# Shaping a nanobody against PanD regulatory factor

A helical proline marks this site on the bacterial PanD regulatory factor, and the starting nanobody gathers side chains from its CDR1 and CDR3 loops around that ring. All structures and binding outcomes here are computed by a model, not measured.

Target sequence: MDITIVQAKPVDAEDILLLQQMAYQSEALLYQDDSIPALQQTLESLRAQFTNTLLLKASLAEGRIVGSVRGHVVGNTCHVGRLIVHPNFQRRGIGSDLLNALERQFPDITRFELFTGHKSAGNLRLYRRHGYQEYRREPIHAGLTMIYLEKHQTRT

Starting nanobody: QVQLVESGGGLVQAGGSLRLSCAASGFTVRTWILYWYRQAPGKEREWVAAILPGTDRTRYADSVKGRFTISRDNAKNTVYLQMNSLKPEDTAVYYCNVADPDSPLGDIYYWGQGTQVTVSA

Structure prediction before any mutation:
Amino acid sequence: MDITIVQAKPVDAEDILLLQQMAYQSEALLYQDDSIPALQQTLESLRAQFTNTLLLKASLAEGRIVGSVRGHVVGNTCHVGRLIVHPNFQRRGIGSDLLNALERQFPDITRFELFTGHKSAGNLRLYRRHGYQEYRREPIHAGLTMIYLEKHQTRT
Amino acid sequence: QVQLVESGGGLVQAGGSLRLSCAASGFTVRTWILYWYRQAPGKEREWVAAILPGTDRTRYADSVKGRFTISRDNAKNTVYLQMNSLKPEDTAVYYCNVADPDSPLGDIYYWGQGTQVTVSA
């Protein structure tokens, strides 16, 4: 199975949003919370994000998008978000490949930051394998604590 | 800068009513997800209610369903929690909480300072 990771373009927005909605259904069930922000984003909002956010897509040979990730720079920090892989394509290293590809796009950034829910064990293992370390927790409700992780790097 | 200021808490007898307000600045309440949470003494914070952007889609915890109503006033940029048929078990600090579903920074939640509600038997 050949996966190609490249920068996404605004024309990809609808396919990425559909993937996002599908990928976050399992998170909504896991936390018993269908009000999570990831399920509320509009297509128009996603299209607008391309102006100030780097989006990557992971595509099959026939062009179907099966993964995506975003990076948004504020100061010396790249905020990594919406790392998603189609449920049928998980556990094949696509998430790791997307995260690596995103980080390589920002060689001058000194800090990467991301977060995930405390019950998202697969995400936590992935981020820790990539050198991310927890620096903060934020209780949202009894079923959800957000775990914030960061990774520092030397420029160039 | 996002800021949230809760008000309207106080002491009330069981069976009574209160309306909590959350005055918002730095964003518009019409387009964000708006939540109420509460934390009783010695307990973990629990979700109470949510109102989603765009439509009248509301969500409630089972413990308050039918008694509490979340709403917003877009002109005043304010979120409300109408609490009816109050019980001593509703005694808690109530927090307003919001998230921008369209944030390029991901799921960033903003919290108010909380307002105390005490329901006497």

Numbering runs sequentially along each chain. Every substitution is in the binder, and each mutant is compared with the template, the best design so far.

## Mutant 1

Problem: How do P104F and L105F in CDR3 affect the predicted favourability of binding?

Solution: It goes up greatly, and this mutant becomes the template. Binder Pro104 touches only target His72, whereas Phe104 spreads across target Thr53, Arg70, His72, Val80, Gly81 and Arg82. Phe105 keeps leucine's contact with target His79 and adds His72. Broad rings probably cover this largely strand-built surface better, though neither substitution is tested alone.

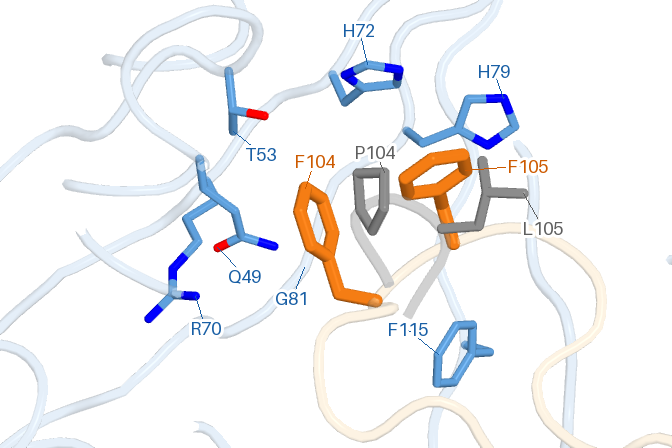
P104F and L105F near target Arg70, His72 and His79, with the old binder laid onto the new pose (old side chains gray, new orange, target blue). Each close-up shows one of several predicted models, with close polar atoms joined by dashes; a bond that most other predictions lack is treated as absent in the text.

## Mutant 2

Problem: How would binding shift with F105Y and D107F in CDR3?

Solution: It is predicted to weaken sharply, so the template stays. No reliable pose emerges. Removing binder Asp107 forfeits a salt bridge to target Arg136, and Tyr105 brings a hydroxyl to the ring lying against target His72 and His79, but the cause is unresolved.

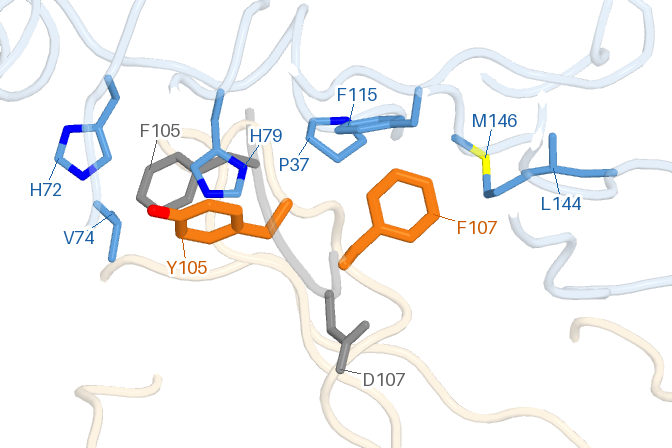
F105Y and D107F near target His72, His79 and Phe115.

## Mutant 3

Problem: Estimate whether I33V in CDR1, with D100N, G106P and I108L in CDR3, improves, impairs or maintains binding.

Solution: Binding is predicted to improve, and all four carry forward. Binder Gly106 only grazes the target, while Pro106 rests on target His79, Glu113 and Tyr148. Proline plausibly adds surface and stiffens the loop, although the credit is shared. The other positions keep their target partners: Val33 meets Pro37 and Gln40, Asn100 skims Pro37, and Leu108 meets Phe115.

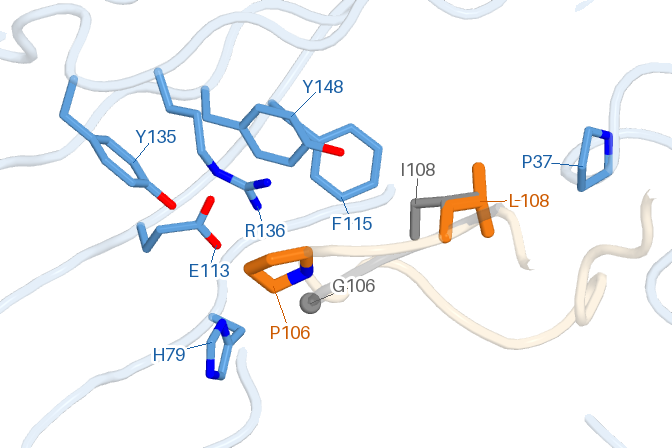
G106P and I108L near target His79, Glu113, Phe115 and Tyr148.

## Mutant 4

Problem: Describe the change in predicted affinity from F104P, F105L and L108I.

Solution: Predicted affinity falls steeply, and the template is kept. Binder Pro104 loses target Thr53 and His72, and Leu105 only brushes target His79 and Phe115. Ile108 still reaches target Phe115 and adds Pro37, so reduced coverage at 104 and 105 is the likelier cause.

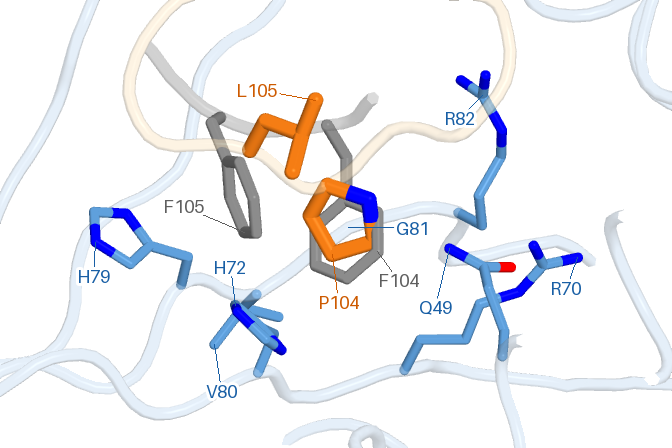
F104P and F105L near target Arg70, His72 and His79.

## Mutant 5

Problem: Do Y35S in CDR1 and S103A, F105V and D107N in CDR3 give the target a stronger partner?

Solution: No, a much weaker one is predicted, and the template stands. The binder loses Tyr35's hydrogen bond to the target Ser35 backbone, presumably because serine is too short, and position 103's backbone bond to target Arg82. Val105 scarcely reaches target His79, while Asn107 trades the salt bridge with target Arg136 for a hydrogen bond.

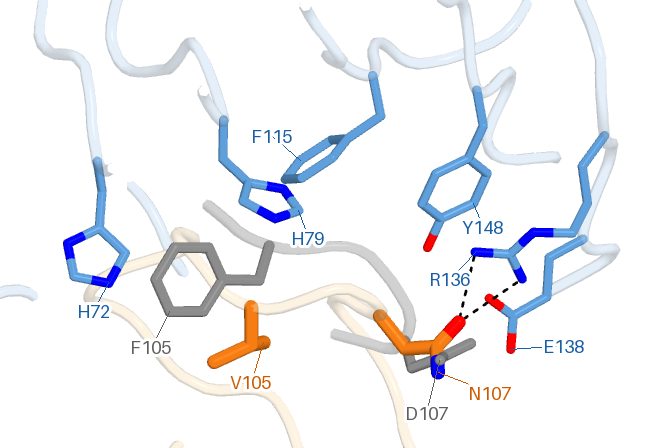
F105V and D107N near target His79, Arg136 and Glu138.

## Mutant 6

Problem: Do P101A, D102Y and L108Q in CDR3 hurt predicted binding?

Solution: Yes, badly, so they are dropped. The pose is uncertain. In the template, binder Pro101 lies against target Pro37 and Gln40, Asp102 hydrogen-bonds to target Ser45, and Leu108 covers target Phe115. Losing loop rigidity, a compact acceptor or a hydrophobic contact could each matter.

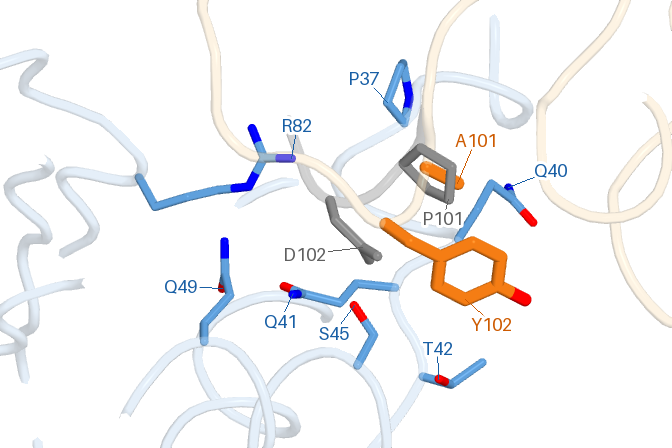
P101A and D102Y near target Pro37, Gln40 and Ser45.

## Mutant 7

Problem: How do F104Y and Y109W in CDR3 affect the predicted favourability of binding?

Solution: It goes down greatly, leaving the template in place. Both substitutions enlarge rings already in contact: binder Phe104 by target Arg70 and Gly81, and Tyr109 by target Pro37 and Ile140. Crowding is possible, but no dependable pose is available to show it.

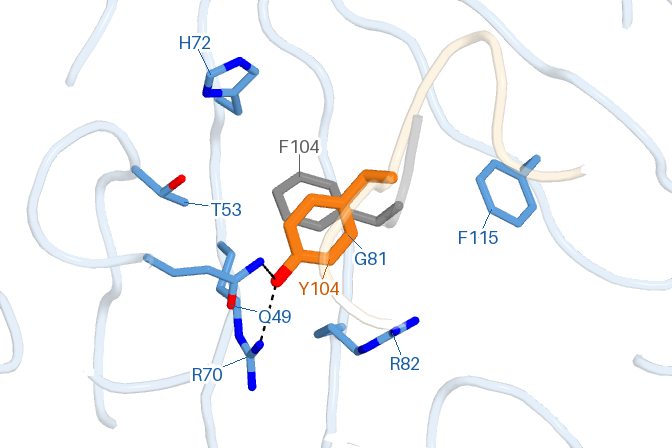
F104Y near target Thr53, Arg70, His72 and Gly81.

## Mutant 8

Problem: How would binding shift with Y35Q and P101Y?

Solution: It is expected to weaken markedly, so the template stays. The model cannot place this mutant with confidence. Binder Gln35 may fall short of the target Ser35 backbone, and Tyr101 may be too bulky for proline's seat against target Pro37 and Gln40.

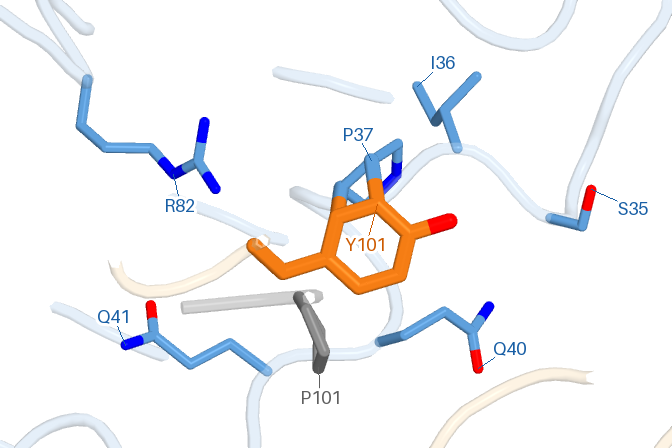
P101Y near target Pro37, Gln40 and Arg82.

## Mutant 9

Problem: Estimate whether V33P and Y35H in CDR1 improve, impair or maintain binding.

Solution: They are predicted to impair it severely and are discarded. Binder Pro33 keeps target Gln40 but loses Pro37, as does binder Tyr109. His35 makes no hydrogen bond to the target Ser35 backbone, again suggesting that tyrosine's reach matters.

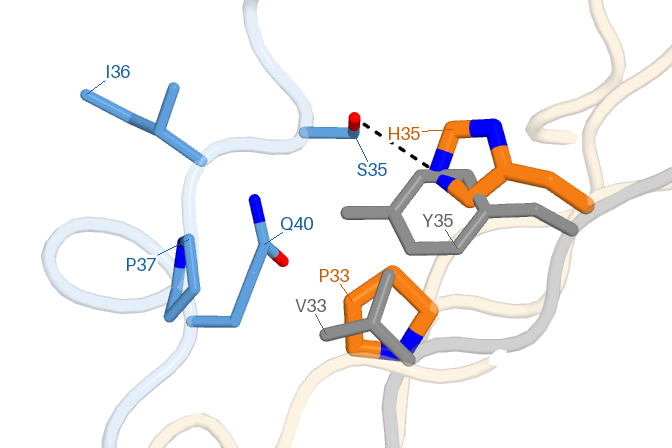
V33P and Y35H near target Ser35, Pro37 and Gln40.

## Mutant 10

Problem: Describe the change in predicted affinity from N100D and F104P.

Solution: Predicted affinity drops far, and the template is unchanged. No trustworthy pose results. Binder Asn100 only skims target Pro37, and aspartate there is compatible with mutant 1's gain, so suspicion falls mainly on losing Phe104's broad contact.

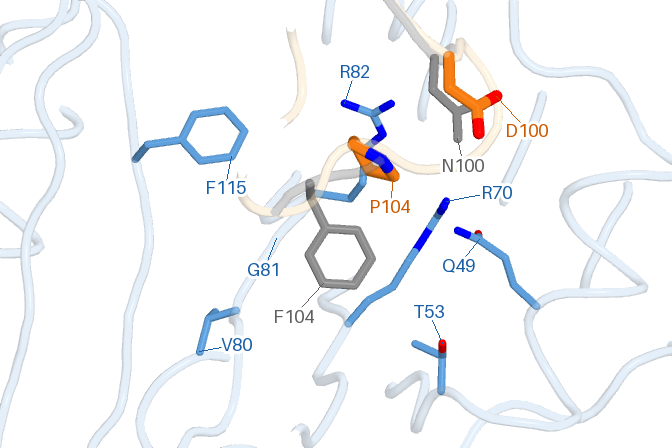
F104P and N100D near target Thr53, Arg70 and Arg82.

## Mutant 11

Problem: Do D102H and Y109M give the target a stronger partner?

Solution: No, the prediction is a far weaker one, so neither is kept. They remove the binder carboxylate bonded to target Ser45 and the ring lying on target Pro37 and Ile140. With the pose unsettled, their effects cannot be separated.

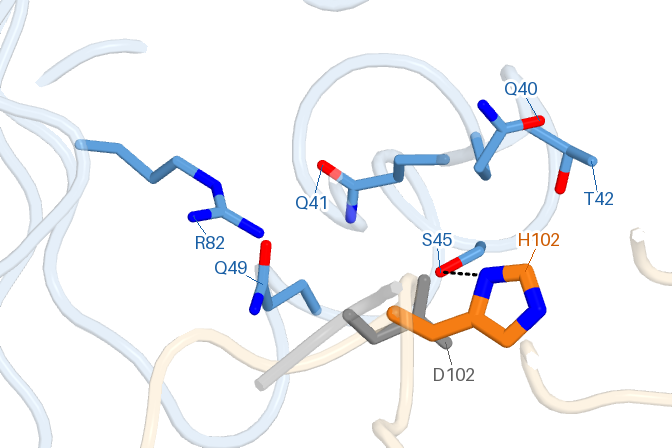
D102H near target Ser45, Gln49 and Arg82.

## Mutant 12

Problem: Do S103L, F105L and Y109V hurt predicted binding?

Solution: Yes, considerably, and the template remains. Binder Leu103 lacks serine's backbone bond to target Arg82. Val109 keeps target Ile140 and gains Glu138 but loses Pro37. Leu105 still meets target His72 and His79, so the other two substitutions look more responsible. Added hydrogen bonds from the binder's framework do not compensate.

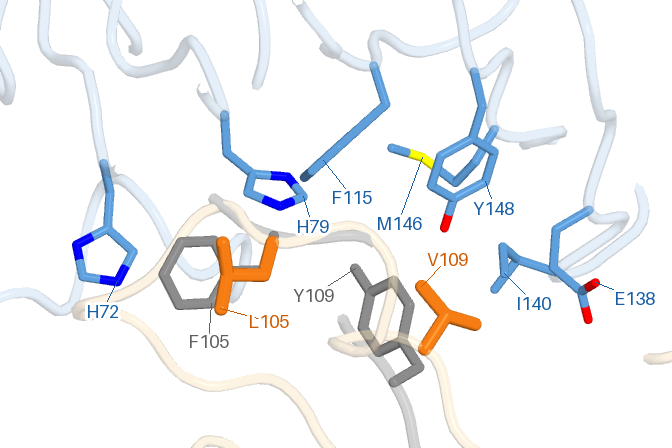
F105L and Y109V near target His72, His79, Glu138 and Ile140.

## Mutant 13

Problem: How do V33I, F104P, P106G and L108R affect the predicted favourability of binding?

Solution: It goes down steeply, so the template holds. Binder Pro104 retains only target His72, and Gly106 merely grazes target Phe115. Arg108 forms a salt bridge with target Glu113 but sits near the like-charged target Arg136. Ile33 keeps valine's contacts. The new ion pair apparently cannot repay the lost packing.

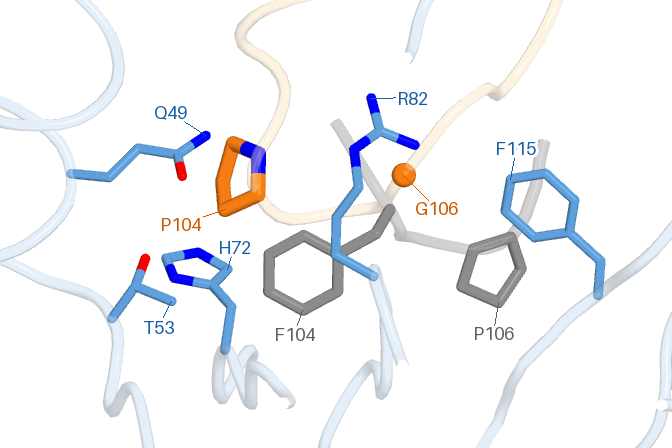
F104P and P106G near target Thr53, His72 and Phe115, with the old binder laid onto the new pose.

## Mutant 14

Problem: How would binding shift with L52V in CDR2 plus S103T, F105I and L108Y?

Solution: It is predicted to weaken, and the template is retained. Binder Val52 preserves contact with target Ser35 and Gln40, but Thr103 loses the backbone bond to target Arg82. Ile105 leaves target His72 and His79, and Tyr108 moves from target Phe115 to Met146. Together these probably loosen CDR3's fit.

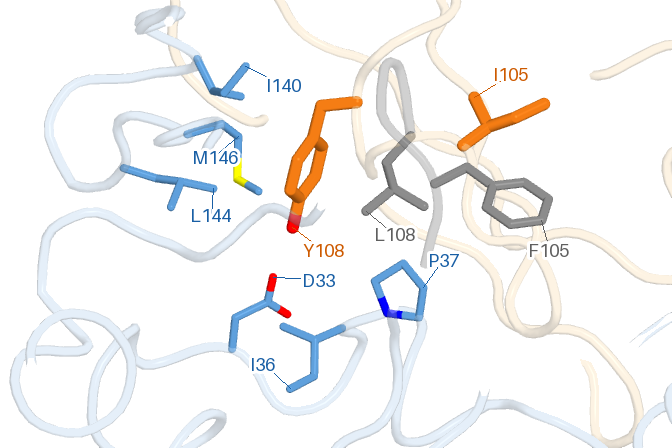
L108Y and F105I near target Pro37, Ile140 and Met146, with the old binder laid onto the new pose.

## Mutant 15

Problem: Estimate whether Y35D, F105Y and Y109W improve, impair or maintain binding.

Solution: A large impairment is predicted, so all are dropped. No credible pose is found. Binder Asp35 is short and would put negative charge near target Asp34. Tyr105 and Trp109 each appear in an earlier mutant lacking a reliable pose, though never alone.

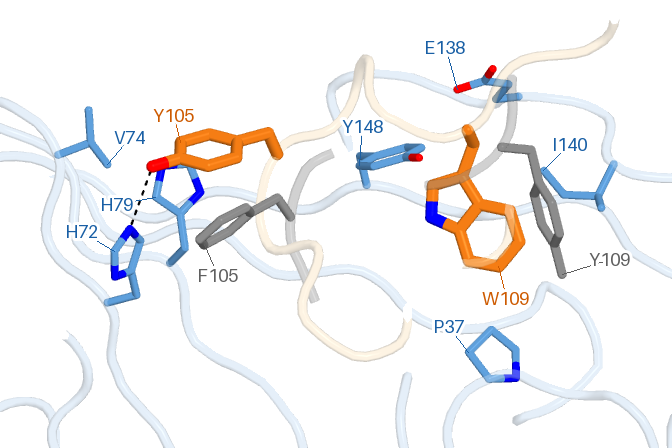
F105Y and Y109W near target Pro37, His72, His79 and Ile140.

## Mutant 16

Problem: Describe the change in predicted affinity from G54Y in CDR2 with F105Q and D107Q.

Solution: Predicted affinity rises, and this mutant becomes the template. Binder Tyr54 reaches target Thr42, where glycine has no lasting contact. Gln105 keeps target His79 but releases His72. Gln107 makes no steady contact, giving up both the salt bridge to target Arg136 and the like-charge approach to target Glu138. The added packing and relieved repulsion may outweigh the losses.

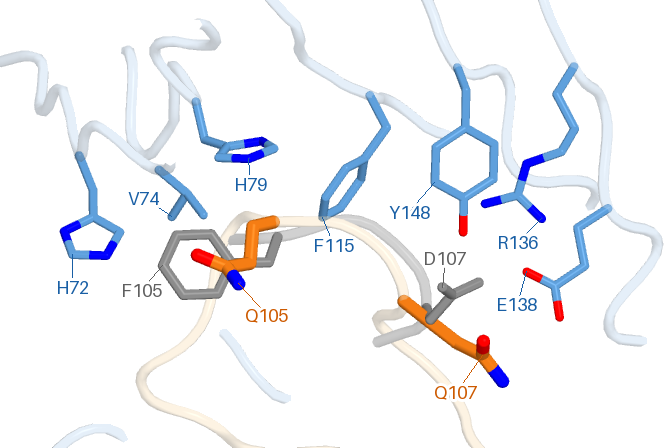
F105Q and D107Q near target His79, Arg136 and Glu138.

## What the target wants

Mutant 16 is the best design overall, with a confidently modelled interface and far better predicted binding than the start. It carries I33V, G54Y, D100N, P104F, L105Q, G106P, D107Q and I108L.

Final sequence: QVQLVESGGGLVQAGGSLRLSCAASGFTVRTWVLYWYRQAPGKEREWVAAILPYTDRTRYADSVKGRFTISRDNAKNTVYLQMNSLKPEDTAVYYCNVANPDSFQPQLYYWGQGTQVTVSA

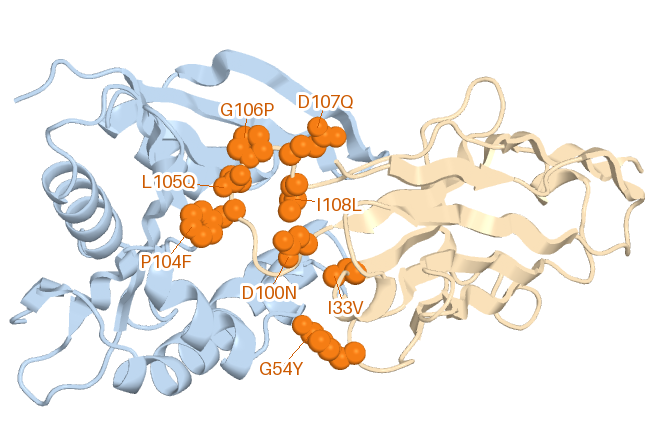
The final complex, target pale blue and binder pale orange, with side chains that differ from the start as orange spheres.

The predictions favor a closely packed CDR3. Binder Phe104 covers the target surface around Arg70, His72 and Gly81, Pro106 sits on target Glu113, Phe115 and Tyr148, and Leu108 adds hydrophobic contact with target Phe115. Binder Val33, Pro101 and Tyr109 surround target Pro37, while Tyr54 extends the interface to target Thr42.

They also favor keeping binder Tyr35 for its reach to the target Ser35 backbone, Asp102 for its bond to target Ser45, and a small serine at 103. Binder position 105 accepts phenylalanine or glutamine against target His79, and 107 need not be charged.

Designs fare poorly with proline at 104, shorter side chains at 35, bulk at 101 to 103, or replacements for Tyr109. Because every mutant combines substitutions, these preferences remain inferences.